Mutations in a nanobody designed against a glutaredoxin domain-containing protein

The target was a glutaredoxin domain-containing protein from the PVC group.

Target sequence: MAAKYQIKVFGKQGCDKCHTLNQRLDKLLAKDEYADFDKIYCDVETIDGLVAFSEAECINPSRIPAMIVGEWSEDKGEYTLVDTKQPGAKDAICKKAKLYQYIGLQTDYSDVGKGVISPKMIQSVLAEASA

Starting nanobody, numbered sequentially along the chain: QVQLQESGGGLVQAGGSLRLSCAASGRTDSIQDIGWFRQAPGKEREFVAAIKWRGGYTNYADSVKGRFTISRDNAKNTVYLQMNSLKPEDTAVYYCAARSYSDYTNDFVYWGQGTQVTVSS

Modelled complex:
Amino acid sequence: MAAKYQIKVFGKQGCDKCHTLNQRLDKLLAKDEYADFDKIYCDVETIDGLVAFSEAECINPSRIPAMIVGEWSEDKGEYTLVDTKQPGAKDAICKKAKLYQYIGLQTDYSDVGKGVISPKMIQSVLAEASA
Amino acid sequence: QVQLQESGGGLVQAGGSLRLSCAASGRTDSIQDIGWFRQAPGKEREFVAAIKWRGGYTNYADSVKGRFTISRDNAKNTVYLQMNSLKPEDTAVYYCAARSYSDYTNDFVYWGQGTQVTVSS
Repeated sequence: MAAKYQIKVFGKQGCDKCHTLNQRLDKLLAKDEYADFDKIYCDVETIDGLVAFSEAECINPSRIPAMIVGEWSEDKGEYTLVDTKQPGAKDAICKKAKLYQYIGLQTDYSDVGKGVISPKMIQSVLAEASA
Repeated sequence: QVQLQESGGGLVQAGGSLRLSCAASGRTDSIQDIGWFRQAPGKEREFVAAIKWRGGYTNYADSVKGRFTISRDNAKNTVYLQMNSLKPEDTAVYYCAARSYSDYTNDFVYWGQGTQVTVSS
């Protein structure tokens, strides 16, 4: 029986921000509150990780590390992306992309985001997924 | 970081039952799931069953569904594999393994030493 939700983390070796995101998720997922969440790490410099990244179709490659949250679909036998009720601004570079339509986080390297994915941002996304 | 100790293996007649135990120690709060794998002589190691450490979600290989049950005793940090209706083809060394949140891989990286299960006809 699959867990209700799966977090895919997209990162790579030698990436300090990827390490930080993964650590923050690990601390949260060690709590009973998040028992319905599973996590997999997708190293985009491996074949399997790159395939997972390509199949997501909603992540800007310049905004790694990133995470997406899927919900288990009994009908399809797989995790499917869930529409967010709070879609963000569209990515001007990826006009075709489904960025900000699905529950997840991508790193914002601009002066506004400063390359940060905080624990509060993560908790907000996971709360939305399980609402 | 995570240490695993199997017990409960032995010799059993076909149609019989056996319960394996996997005691976890070390950084057990970082465990994502515990799985059982088996390897018969001359064959590749194969997945048997897994249980998510928190939430109790389970997964089984098709060859053992309905016969084997995986469970966890939170108080003892121990995972059990109840094996019923055993067949000679279940004969193997059984390994428990753990996957941890703190690794950059989806592989099971912490392994016990294995326990022999022999099912005689």

All structures and binding effects described here were predicted, and none was measured.

Round 1. The starting design received Y57->R/S102->T/D103->N. In CDR2, Y57 lay against target M1, A2, A3 and D36 and hydrogen-bonded to D36. In CDR3, S102 grazed target D26, and D103 had no steady contact. The variant was predicted to bind far worse and was dropped. It could not be placed reliably on the target, possibly because arginine lacked the flat ring that had covered the target's N-terminus.

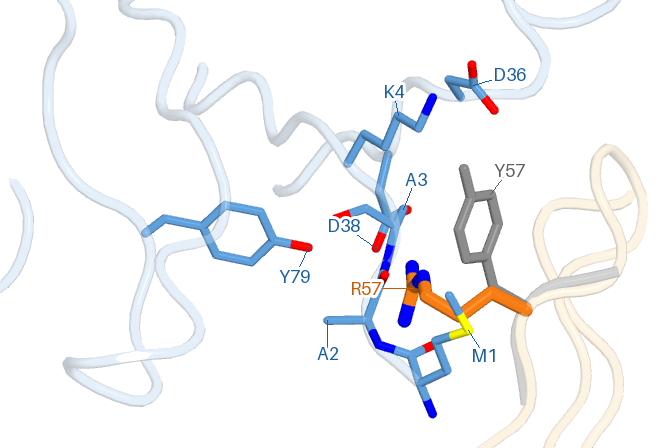
Y57->R overlaid on the earlier pose near target M1, A2, A3 and D36, with the old side chain gray, the new one orange and target residues blue. Dashes in these pictures mark polar contacts in a single prediction; the description keeps to bonds found in a majority of the models.

Round 2. G55->D/Y101->V changed a CDR2 glycine that brushed target A35 and a CDR3 tyrosine resting on the target helix at D26 and L29. A much weaker binder was expected, and neither mutation was kept. No dependable complex emerged. Valine may have been too short to reach the helix, or aspartate unwelcome near an acidic target loop.

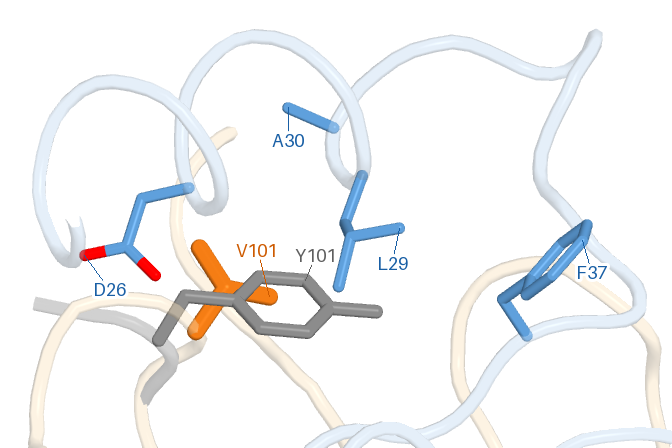
Y101->V overlaid on the earlier pose beside target D26, L29 and A30.

Round 3. Y57->R/V109->A replaced the tyrosine covering the target's N-terminus and D36, along with a CDR3 valine that had no lasting contact. Predicted binding was far worse, so the starting design remained the current lead. The pose was again uncertain. The mutation shared with round 1 pointed to a need for Y57, although it was never tested alone.

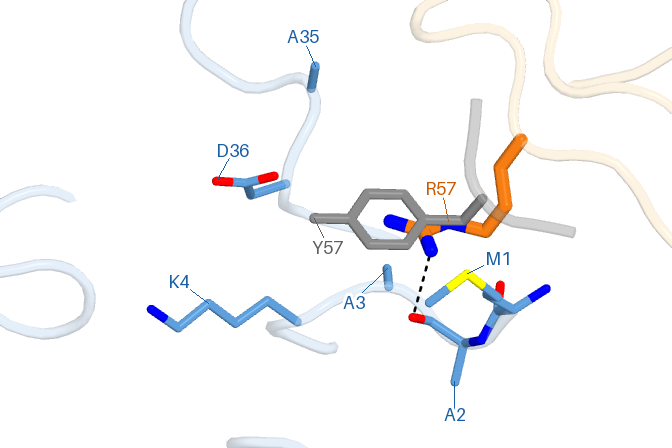
Y57->R beside target M1, A2, A3 and D36.

Round 4. Both mutations in R54->I/T58->W fell in CDR2. R54 had touched target A30 and A35, hydrogen-bonded to the A30 backbone and formed a salt bridge with target D32. T58 had shared a backbone hydrogen bond with target M1. The pair was expected to give a far weaker binder and was discarded. No reliable pose was found; branched isoleucine or bulky tryptophan may have disturbed the loop's fit.

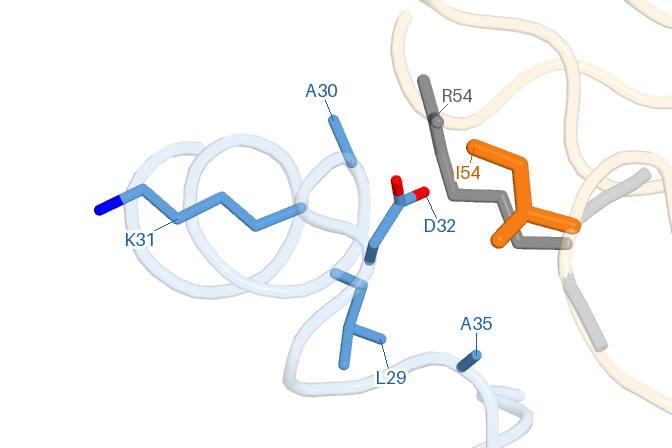
R54->I overlaid on the earlier pose near target A30, D32 and A35.

Round 5. Y101->F/Y104->F/V109->S altered CDR3. Y101 had rested on target D26 and L29, while Y104 had contacted target H19, N22 and Y41, with a hydrogen bond to H19. V109 had no steady partner. This variant was predicted to bind better and became the current lead. F101 kept its contacts and added target A30, F104 retained only target Y41, and S109 stayed unengaged. Binder D103 now touched and hydrogen-bonded to target H19, and binder R99 formed a salt bridge with target D38. These gains may have outweighed the losses at position 104, but no single mutation could be credited.

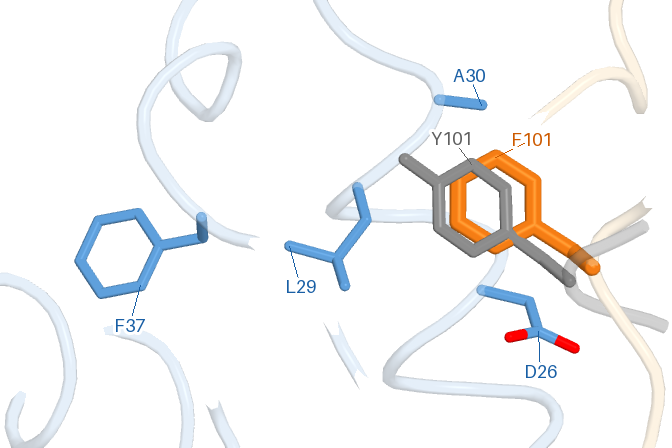
Y101->F beside target D26, L29 and A30.

Round 6. R54->L/F101->R replaced an arginine that touched target A30 and A35 and bonded to the A30 backbone, and a ring lying on target D26, L29 and A30. A stronger binder was expected, and both mutations were carried forward. L54 preserved the packing against both alanines. R101 still lay along the helix, adding a salt bridge to target D26, a hydrogen bond to that residue's backbone, and bonds from its own backbone to target N22 and K39. Binder S30 gained a hydrogen bond to target D26 and F104 reached target N22, while the R99 and D103 contacts from round 5 were lost. Arginine plausibly suited this helix by combining a long aliphatic stem with a complementary charge, though its effect was not isolated.

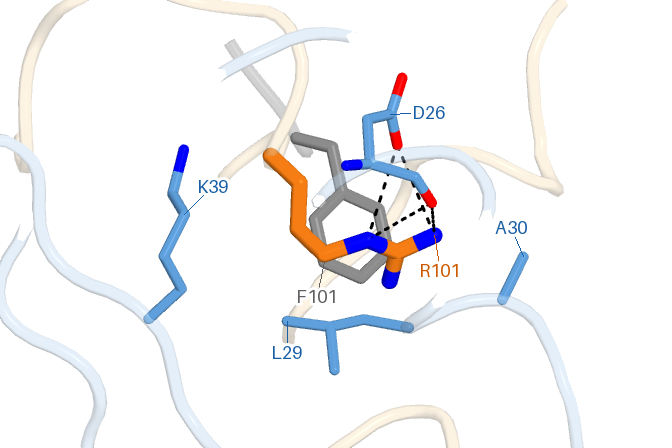
F101->R beside target D26, L29, A30 and K39.

Round 7. Before L54->R/S102->T/F104->Y, L54 sat against target A30 and A35, S102 skimmed target N22 and D26, and F104 contacted target H19, N22 and Y41. The variant was predicted to bind about as well as the current lead, which was retained. R54 regained its bonds to target D32 and the A30 backbone, T102 leaned on target D26, and Y104 hydrogen-bonded to target H19. The extra polar contacts brought no net gain, perhaps because they only replaced bonds to water.

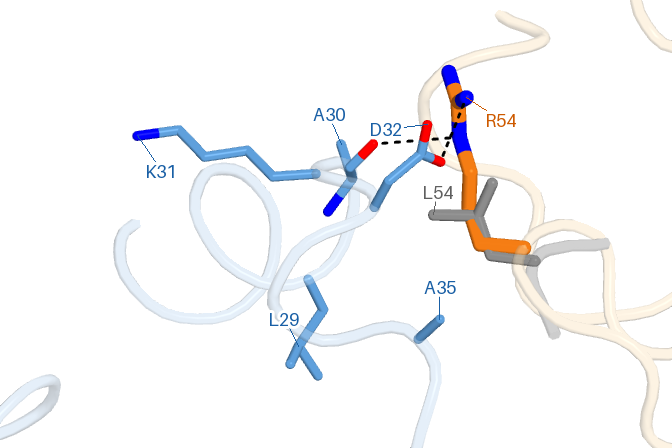
L54->R beside target A30, D32 and A35.

Round 8. L54->F/T58->I changed the leucine on target A30 and A35 and the threonine whose backbone paired with target M1. The result was expected to be a much weaker binder and was set aside. Its placement was unresolved. As in round 4, positions 54 and 58 had changed together, so poor steric fit at either was possible.

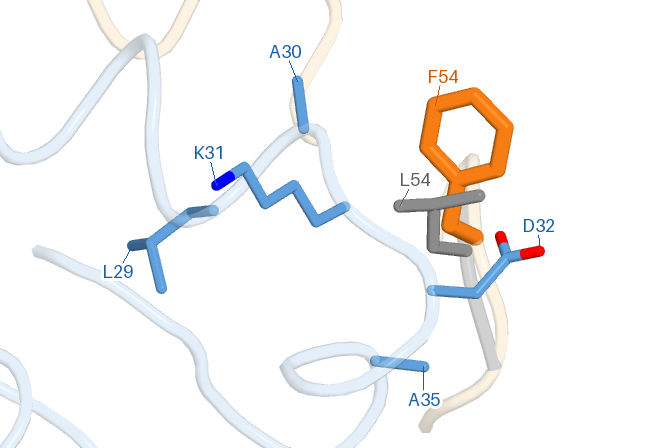
L54->F overlaid on the earlier pose near target A30 and A35.

Round 9. In R101->Y/S102->Q/N106->Q, the outgoing arginine had engaged target N22, D26, L29, A30 and K39, and S102 had lightly touched N22 and D26. N106 had rested on target I40 and hydrogen-bonded to the backbone of target Y41. The variant was predicted to bind far worse and was rejected. It had no trustworthy pose. Losing the salt bridge to D26 may have mattered, but Y101 had been compatible with the starting complex, so the longer glutamines were also suspect.

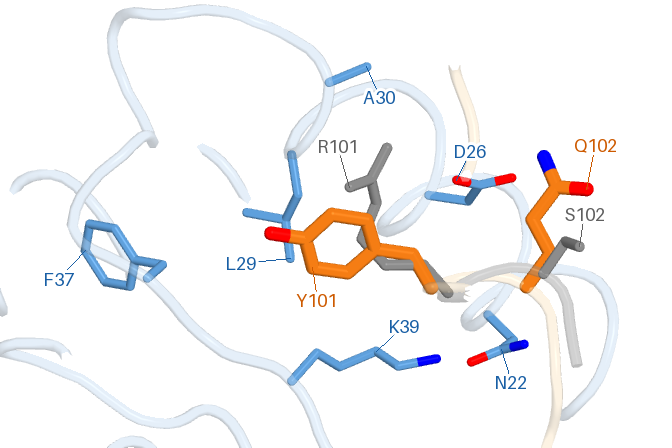
R101->Y/S102->Q overlaid on the earlier pose near target N22, D26, L29 and K39.

Round 10. S30->A/L54->I/S102->Y affected a CDR1 serine hydrogen-bonded to target D26, the leucine against target A30 and A35, and the serine grazing target N22 and D26. Much worse binding was predicted, and the current lead stood. Without a reliable complex, the lost hydroxyl, the altered branching and the added bulk all remained possible causes.

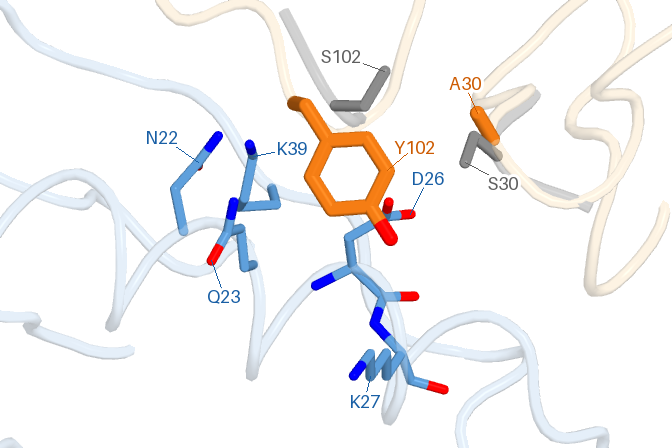
S30->A/S102->Y overlaid on the earlier pose near target N22, Q23 and D26.

Round 11. R27->K/F104->Y exchanged a CDR1 arginine that formed a salt bridge with target D26, and the ring contacting target H19, N22 and Y41. Expected to be a stronger binder, this variant became the current lead. Y104 kept the ring's packing and added a hydrogen bond to target H19. Binder K27 made no steady contact, and R101 no longer touched target A30. The new hydrogen bond may have helped, but it had also appeared in round 7 without a net gain, so the contacts explained the result only partly.

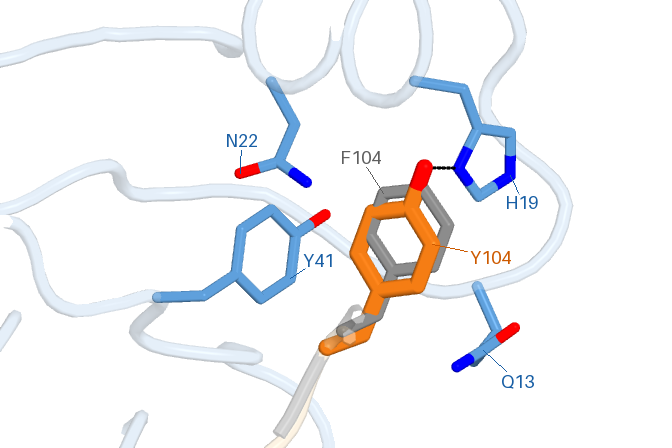
F104->Y beside target H19, N22 and Y41.

Round 12. L54->M/Y104->F/N106->L involved the leucine on target A30 and A35, the tyrosine on target H19, N22 and Y41, and the asparagine on the target strand at I40 and Y41. The variant was predicted to bind far worse and was not kept. No pose was convincing. Since F104 had been tolerated earlier, likelier causes were the flexible methionine or the inability of a leucine side chain at 106 to hydrogen-bond to the strand.

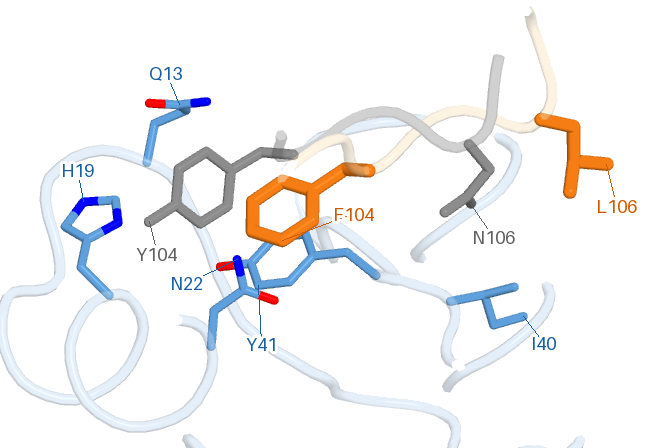
Y104->F/N106->L overlaid on the earlier pose near target H19, N22, I40 and Y41.

Round 13. The mutations were Q32->E/L54->I/R101->L. In CDR1, Q32 had lain against target D38 and K39, hydrogen-bonding to D38 and the K39 backbone. L54 had covered target A30 and A35, and R101 had engaged target N22, D26, L29 and K39. A far weaker binder was expected, and all three were discarded. The complex was poorly defined. Adding negative charge beside target D38 while removing positive charge beside target D26 probably worked against this acidic surface.

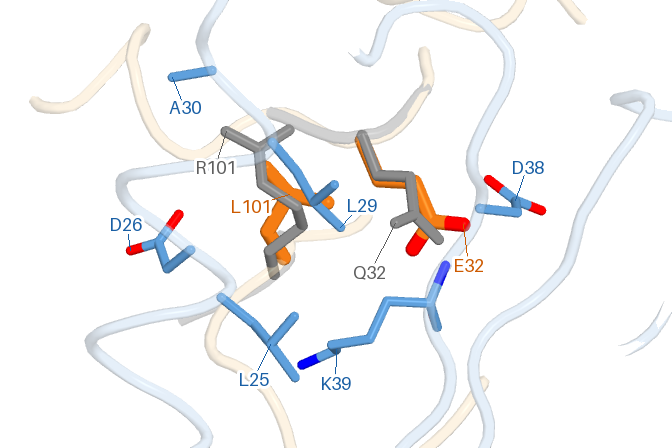
Q32->E/R101->L overlaid on the earlier pose near target D26, L29, D38 and K39.

Round 14. K27->R/S102->T changed a lysine with no stable contact and a serine that only brushed target N22 and D26. Predicted binding was much worse, leaving the current lead in place. No reliable pose was obtained, and the earlier contacts did not explain the loss. The round 7 variant, identical except for arginine at 54, had retained its interface, suggesting that tolerance depended on the rest of the sequence.

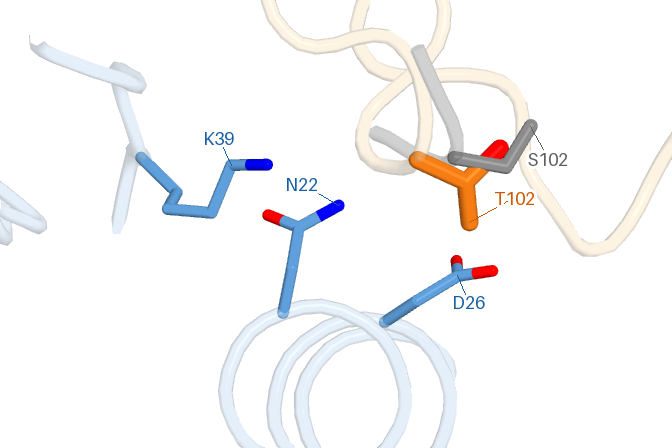
S102->T overlaid on the earlier pose near target N22, D26 and K39.

Round 15. Y57->D/S102->W replaced the tyrosine over target M1, A2, A3 and D36 and the serine bordering target N22 and D26. This variant was expected to be a far weaker binder and was dropped. Its position was uncertain. Aspartate probably gave up the ring's packing and repelled target D36, while tryptophan may have crowded the helix.

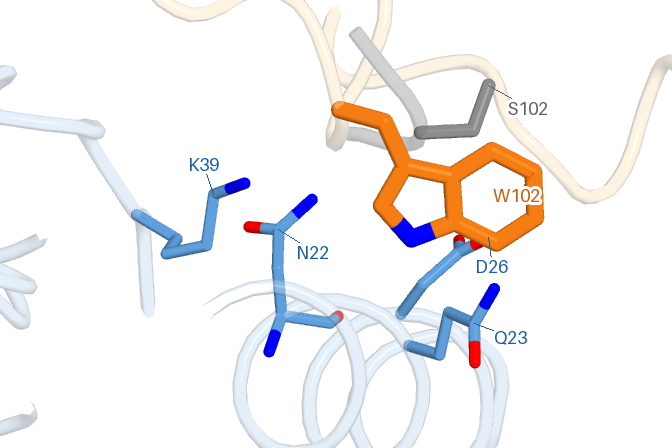
S102->W overlaid on the earlier pose near target N22, Q23 and D26.

Round 16. D29->G/L54->I/R101->K altered a CDR1 aspartate in marginal contact with target D26 and A30, the leucine on target A30 and A35, and the arginine spanning target N22, D26, L29 and K39. The variant was predicted to bind much worse and was not adopted. It could not be placed with confidence. Lysine kept the charge but may have missed arginine's hydrogen-bonding geometry, and glycine may have loosened CDR1. Isoleucine at 54 was also suspect, since every variant carrying it had fared badly.

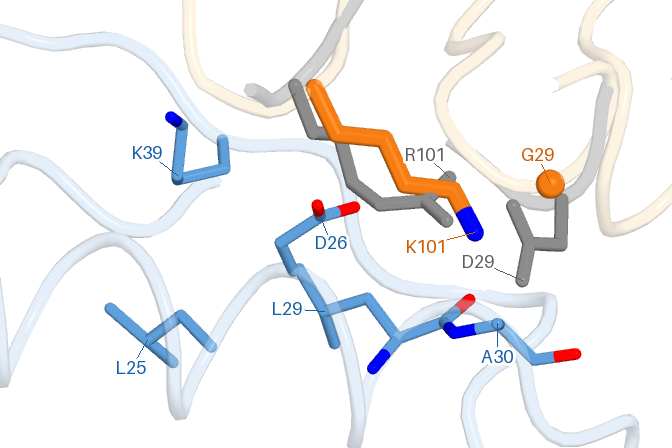
D29->G/R101->K overlaid on the earlier pose near target D26, L29, A30 and K39.

The best design overall came from round 11 and differed from the start by R27->K/R54->L/Y101->R/V109->S. It was predicted to bind far better than the starting nanobody, and its interface was modelled with confidence.

Final sequence: QVQLQESGGGLVQAGGSLRLSCAASGKTDSIQDIGWFRQAPGKEREFVAAIKWLGGYTNYADSVKGRFTISRDNAKNTVYLQMNSLKPEDTAVYYCAARSRSDYTNDFSYWGQGTQVTVSS

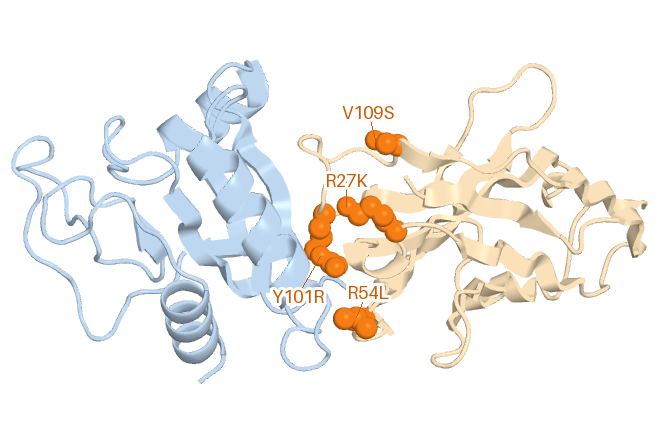
The whole final complex, with the target pale blue, the binder pale orange and side chains differing from the start as orange spheres.

The predictions favored a binder that met the target's acidic residues with positive charges and hydrogen-bond donors: R101 and S30 at target D26, and R99 and Q32 at target D38. They also favored tyrosine at 57 over the target's N-terminus, and an aromatic ring at 104 against target H19, N22 and Y41, where tyrosine added a hydrogen bond. Binder Q32, K52, T58 and N106 held the target backbone, with K52 bonding to A35 and F37. Either leucine or arginine served at 54, against target A30 and A35, and a small serine was the safest choice at 102.

The predictions disfavored variants with a charged residue at 57, isoleucine, phenylalanine or methionine at 54, larger side chains at 58, bulky ones at 102, acidic residues at 32 or 55, or replacements for R101 or N106. Because every round combined mutations, these cautions applied most firmly to the combinations tried.